# A minibinder at the surface of ribosome-binding factor A

The target is bacterial ribosome-binding factor A: MANTLRVEKITAEILRALSEILRTEVHDLRVAEHFGSITRVDLTRDLRHATVYISVFGDQESQKAFMDGLASARGFIRSELGRRVRLRHIPDLHFKLDLSLEKGAQVISLIENLRSQGQL

The starting binder: SKKKEELKKIEKEFKLYFEVLLLLAALRRAAAAEEDDEEEKAARAAYDKEVPKVFFEDMTESIKRRQ

Backbone model:
Amino acid sequence: MANTLRVEKITAEILRALSEILRTEVHDLRVAEHFGSITRVDLTRDLRHATVYISVFGDQESQKAFMDGLASARGFIRSELGRRVRLRHIPDLHFKLDLSLEKGAQVISLIENLRSQGQL
Amino acid sequence: SKKKEELKKIEKEFKLYFEVLLLLAALRRAAAAEEDDEEEKAARAAYDKEVPKVFFEDMTESIKRRQ
Repeated sequence: MANTLRVEKITAEILRALSEILRTEVHDLRVAEHFGSITRVDLTRDLRHATVYISVFGDQESQKAFMDGLASARGFIRSELGRRVRLRHIPDLHFKLDLSLEKGAQVISLIENLRSQGQL
Repeated sequence: SKKKEELKKIEKEFKLYFEVLLLLAALRRAAAAEEDDEEEKAARAAYDKEVPKVFFEDMTESIKRRQ
């Protein structure tokens, strides 16, 4: 198992590499035609699994399309990651939809609406 | 045009999402301040700074590509 400092450094490298791969190398239209970005990467201490959290703008159809495109391209994305980051073992990638930014934005909007109505 | 209006809506939502992301990063840094290990704390802070940078770059490039 890697120590915590090494895991955090590798996680940051993975974050940057995956962002570049998604932006420049994934040509599936479900990904390329939607607005999505990585908001978090959790790497296990044994370096074998990386959970990649994705925020996608739009309705549930857009979110599903983006995530389906990522799932379809997962093997390619993992292969590209191995070419860009020096790792003894390339982690398996697990893509998960992140709704926290959307929910946070809804709370902020609700507060602003209440303020404009004089209820705060 | 319709495309211009949609892009403006996305830009507005992006700014709001970015503010939420910055708040979450700040909360994680505050929670990490209770860590015993200074190296571990510094590593988490560095990662938390990187996430908003990556998000900003991704979304600005995506918006630019659609213009």

Every structure and effect described here was predicted, and none rests on a binding measurement.

## Around the target's Phe35 and first helix

The first step was p.Ile10Tyr, in the binder's helix 1, and predicted engagement with the target likely remained steady. Isoleucine had rested against the target's loop residue Phe35, whereas tyrosine lay against Phe57. Trading one aromatic neighbor for another may have roughly evened out, and the change was not kept.

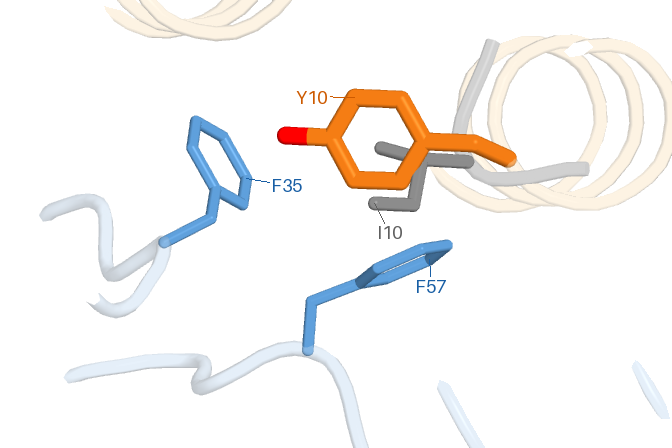
The change p.Ile10Tyr beside target Phe35 and Phe57, with the old side chain gray, the new one orange and target residues blue. In every panel, a dashed line is a polar contact in that particular model; the discussion ignores those that don't recur across predictions.

Next came p.Glu40His, p.Ser62Leu and p.Arg65Tyr in helix 2, which, per the model, probably left recognition of the target intact. His40 kept the contact with target Thr4 and added Leu5. Leu62 sat against target Phe35 as serine had, while Tyr65 gave up arginine's faint touch on target Arg23 and Ala32. The starting design stayed in place.

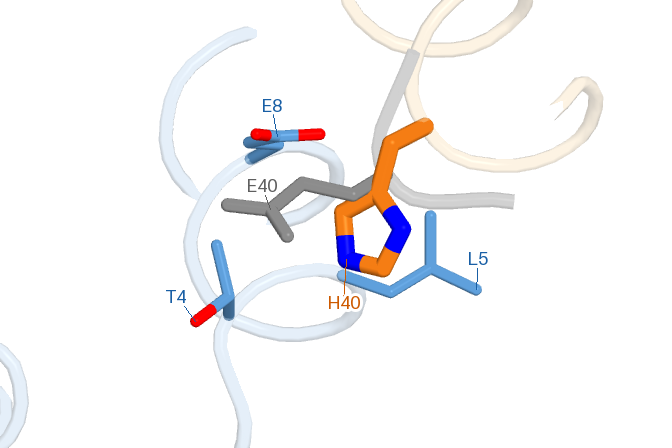
The change p.Glu40His with target Thr4, Leu5 and Glu8.

When p.Ser62Arg was evaluated alone, the predicted effect on binding was favorable. Serine had simply lain against target Phe35. Arginine kept that contact, reached Phe66 and hydrogen-bonded to the target's backbone at Leu22, Val31, His34 and Gly36. Its long chain ends in a group rich in hydrogen-bond donors, which plausibly suited the carbonyls there in a way that serine and leucine could not. This became the best design so far.

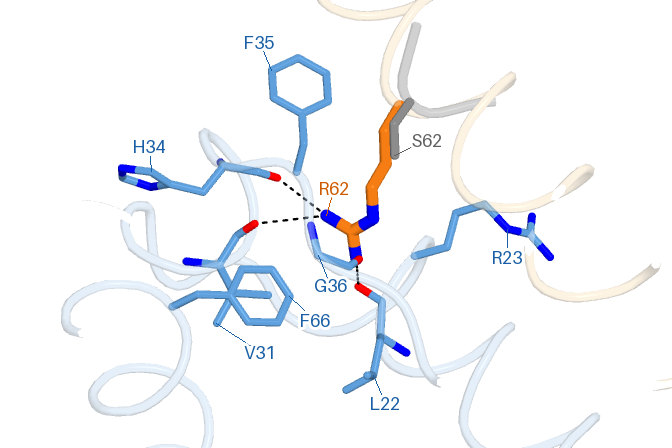
The change p.Ser62Arg among target Leu22, Val31, His34, Phe35, Gly36 and Phe66.

In this model, p.Glu19Val, p.Arg65Asn and p.Arg66Leu together appeared to leave the binder worse at binding. Glu19, in helix 1, had only grazed target Ile108. At the end of helix 2, Arg65 had hydrogen-bonded to the backbone of target Arg23, and Arg66 had lain along Glu33 and Phe35. The variant could not be placed reliably and was dropped. Losing the arginines may have loosened that end, though no change was tested separately.

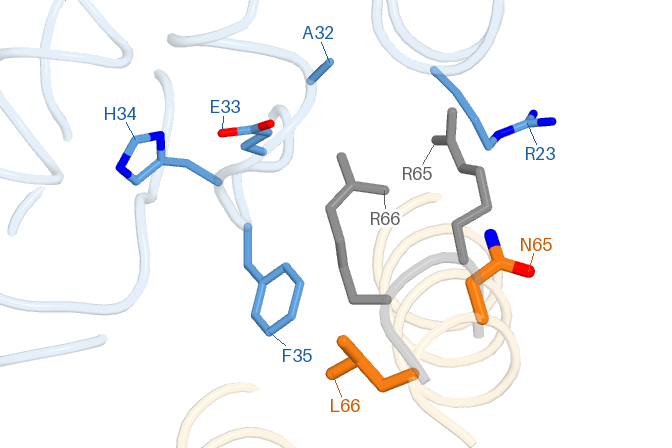
The changes p.Arg66Leu and p.Arg65Asn near target Arg23, Ala32, Glu33 and Phe35.

With p.Ile10Val, modelled engagement likely held steady. In the best design so far, Ile10 touched both target Phe35 and Phe57, and the shorter valine still reached both. The position seemed tolerant of different hydrophobic shapes, and isoleucine was retained.

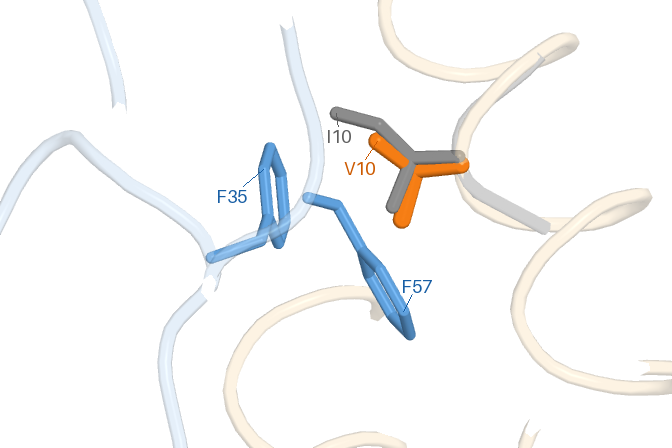
The change p.Ile10Val against target Phe35 and Phe57.

## Along the target's strands and Phe57 loop

Per the model, p.Val51Ala in helix 2 probably enhanced recognition. Valine had pressed against target Leu15 and Thr39, which alanine only brushed. Binder Ala43 gained a contact with target Leu5, but binder Arg44 lost its salt bridge to target Glu8. These contacts do not readily explain the gain. Alanine favors helices more than valine does, and its smaller size may have eased the fit. The change was carried forward.

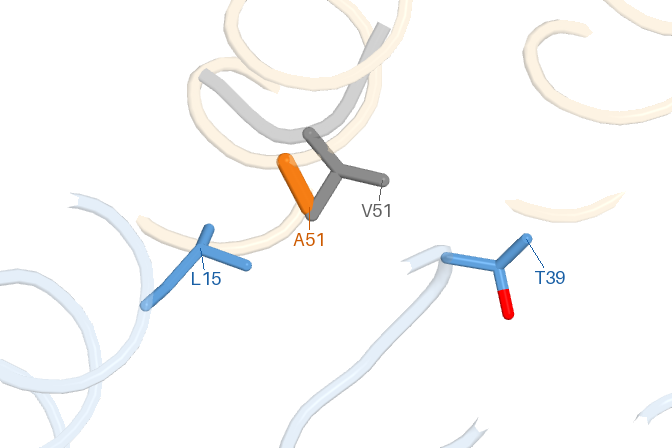
The change p.Val51Ala opposite target Leu15 and Thr39.

For p.Asp58Ile, also in helix 2, the computed call on binding was strongly unfavorable. Aspartate had formed a salt bridge with target Arg23 and a hydrogen bond with Ser37, tying the binder to both a helix and a strand. Isoleucine can make neither, which probably explains why no dependable binding arrangement emerged. Asp58 stayed.

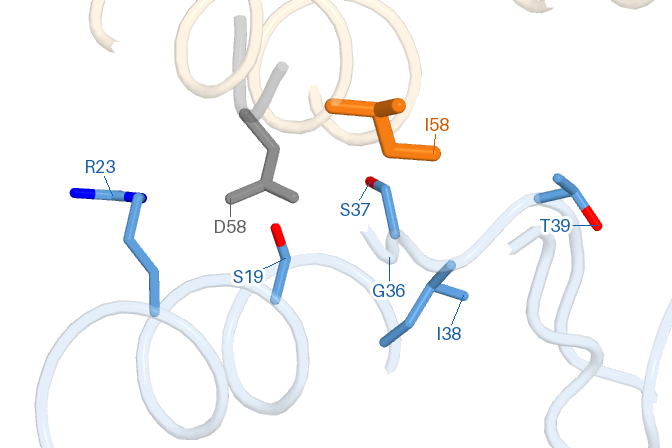
The p.Asp58Ile variant laid onto the earlier design's pose, near target Ser19, Arg23, Ser37 and Thr39.

The combination of p.Ile10Lys, p.Glu13Gln and p.Tyr17Gly in helix 1 appeared to leave the modelled binder far worse at binding. Ile10 had touched target Phe35 and Phe57, Glu13 had skimmed Phe57, and Tyr17 had spanned Phe57, Leu101, Glu102 and Ala105. The variant's position on the target was uncertain. Removing so much hydrophobic surface was a plausible cause, but this step could not apportion the effect, and the set was discarded.

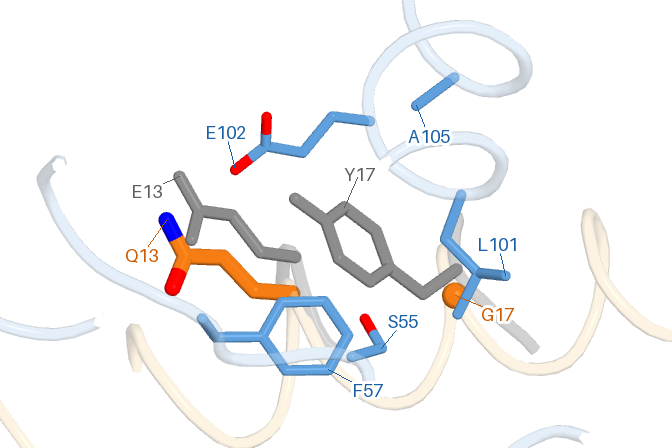
The changes p.Tyr17Gly and p.Glu13Gln near target Phe57, Leu101, Glu102 and Ala105.

The p.Met59Ile variant's predicted engagement likely stayed about the same. Methionine, in helix 2, had covered target Phe35, Ser37 and Phe57. Isoleucine kept the latter two and exchanged Phe35 for Gly36, while binder Phe55 picked up target Phe57. Either hydrophobic residue apparently could fill the space, and Met59 remained.

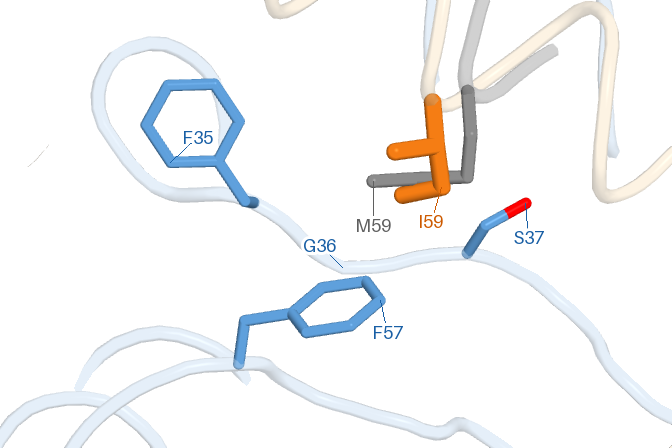
The change p.Met59Ile with target Phe35, Gly36, Ser37 and Phe57.

According to the model, p.Tyr47Phe probably impaired recognition severely. From helix 2, tyrosine had nestled against target Thr11, Ala12 and Leu15 and hydrogen-bonded to the backbone of Val41. Phenylalanine keeps the ring and lacks only the hydroxyl, yet the variant found no convincing place on the target. That suggested the hydrogen bond was an anchor, and the tyrosine was kept.

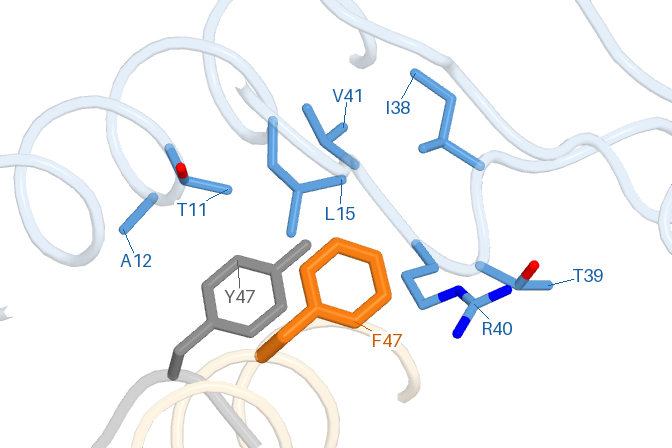
The change p.Tyr47Phe beside target Thr11, Ala12, Leu15 and Val41.

## Facing the target's C-terminal helix

The helix 1 changes p.Glu13Gln, p.Phe14Lys and p.Val20Ile were evaluated together, and the predicted call on binding was favorable. Gln13 settled against target Phe57, which glutamate had scarcely reached, while Lys14 gave up most of phenylalanine's contact with that ring. Ile20 kept valine's contacts with target Leu101, Gly104 and Ala105 and extended to Ile108, although binder Leu16 and Tyr17 shed some contact with that helix. Fuller packing at position 20 may have helped, but the credit belonged to the group, which was carried forward whole.

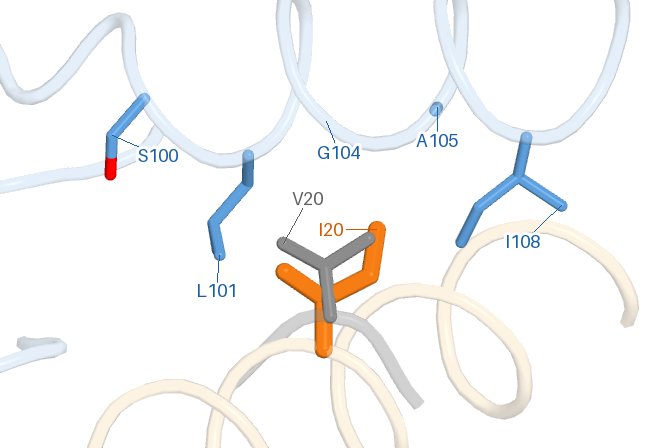
The change p.Val20Ile against target Leu101, Gly104, Ala105 and Ile108.

In this model, p.Leu24Tyr, a turn further along helix 1, appeared to make the binder better at binding. Leucine had hardly reached target Ser100 and Leu101. Tyrosine lay against both and hydrogen-bonded to the backbone of Ser100. The longer side chain seemed to close a gap, with its hydroxyl meeting a polar partner. This became the best design so far.

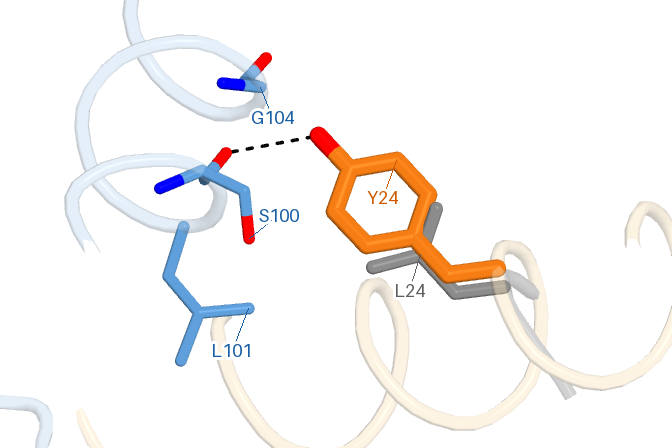
The change p.Leu24Tyr next to target Ser100, Leu101 and Gly104.

## The binder's helices and connecting loop

With p.Arg44Glu, p.Lys49Glu and p.Met59Ile in helix 2, predicted engagement likely faded sharply. Arg44 had only lightly touched target Thr4 and Glu8, Lys49 had no lasting target contact, and Met59 had covered target Phe35, Ser37 and Phe57. No reliable complex emerged, and the set was dropped. Because Ile59 had been tolerated in an earlier design, suspicion fell on the charge reversals. Glu44 might have repelled target Glu8, though this was not isolated.

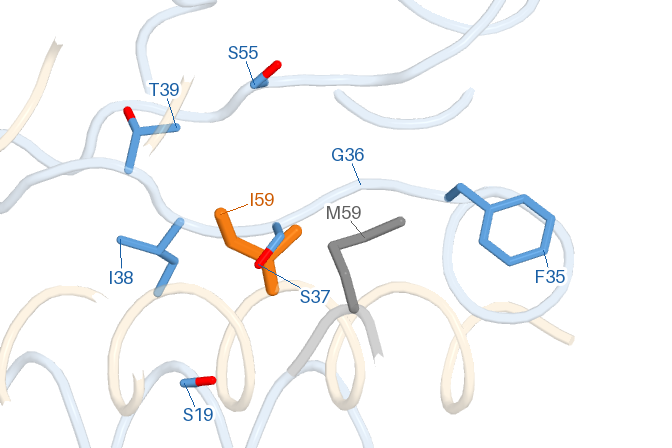
The variant containing p.Met59Ile laid onto the earlier design's pose, near target Phe35, Gly36 and Ser37.

Per the model, p.Asp37Ser probably weakened recognition a great deal. Asp37 sat in the loop between the binder's helices without any persistent target contact, so the contacts do not explain why the variant could not be placed with confidence. An effect on the loop's shape was conceivable. Aspartate was retained.

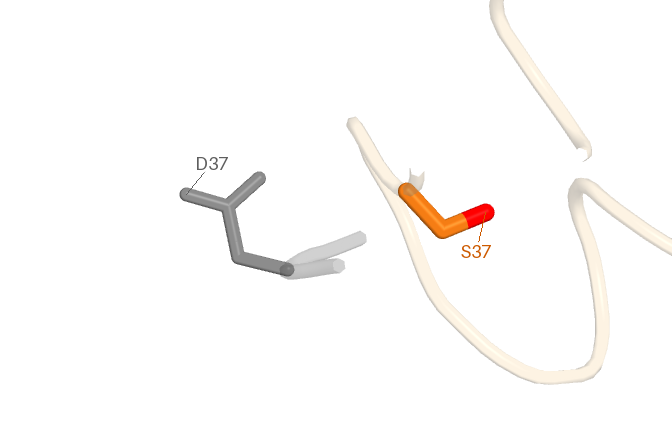
The p.Asp37Ser variant laid onto the earlier design's pose, with no target residue close enough to draw.

The computed verdict on binding for p.Leu22Lys, in helix 1, was strongly unfavorable. Leu22 had made no regular contact with the target either, and the variant's placement was again unresolved. The interface offered no explanation, though swapping a hydrophobic side chain for a charged one may have disturbed the binder's own packing. Leu22 stayed.

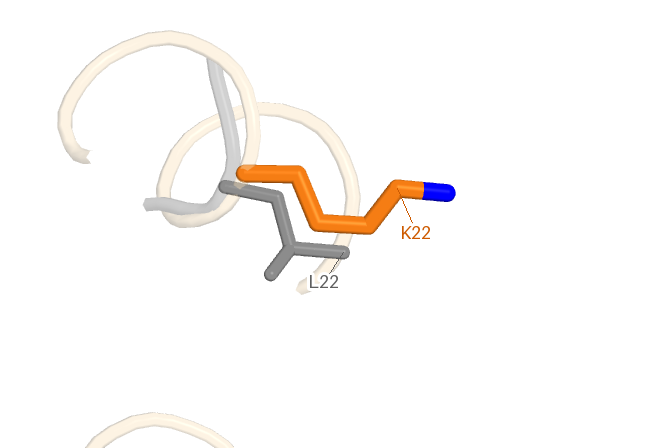
The change p.Leu22Lys, with no target residue near enough to be shown.

On its own, p.Tyr17Gly appeared to leave the modelled binder far worse at binding. Tyrosine had bridged target Phe57 and Leu101, and with glycine no trustworthy complex was found. Glycine removes the ring and also tends to destabilize helices, so both effects could have contributed. This change might have been enough to account for the earlier result with p.Ile10Lys and p.Glu13Gln. It was not kept.

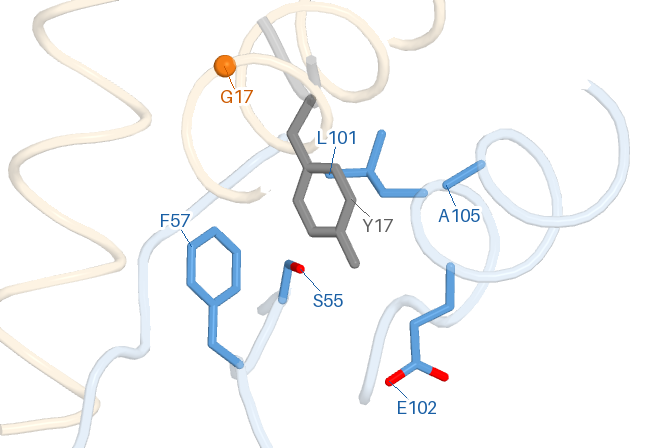
The p.Tyr17Gly variant laid onto the earlier design's pose, near target Phe57, Leu101, Glu102 and Ala105.

## The whole interface

The best design overall carried p.Glu13Gln, p.Phe14Lys, p.Val20Ile, p.Leu24Tyr, p.Val51Ala and p.Ser62Arg. It was predicted to bind far better than the starting design, and its interface was modelled with confidence.

Its sequence: SKKKEELKKIEKQKKLYFEILLLYAALRRAAAAEEDDEEEKAARAAYDKEAPKVFFEDMTERIKRRQ

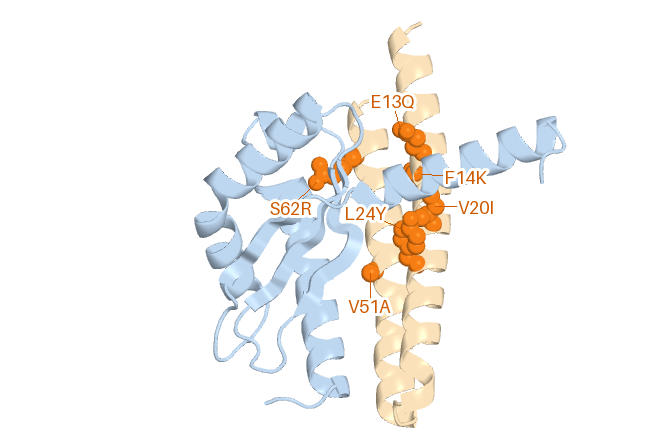
The whole final complex, with the target pale blue, the binder pale orange and side chains that differ from the start as orange spheres.

On the binder's helix 2, the predictions favor precisely placed polar groups. Position 47 calls for tyrosine, with its ring against target Leu15 and its hydroxyl at the backbone of Val41. Position 58 suits aspartate, paired with target Arg23 and Ser37. Position 62 suits arginine, which in the final model lay against target Phe35 and hydrogen-bonded to the backbone of Gly36. Position 51 does better with small alanine than with valine, and position 59 accepts methionine or isoleucine.

On helix 1, they favor coverage of the target's Phe57 and C-terminal helix: tyrosine at 17, a hydrophobic residue such as isoleucine at 20, and tyrosine at 24 to reach target Ser100. Position 10 tolerates isoleucine, valine or tyrosine.

The predictions argue against removing the hydroxyl at binder position 47, making 58 hydrophobic or putting glycine at 17. Less certainly, they discourage replacing both Arg65 and Arg66 or reversing the charges at 44 and 49. They also favor keeping the binder's Leu22 and Asp37, even though neither steadily touches the target.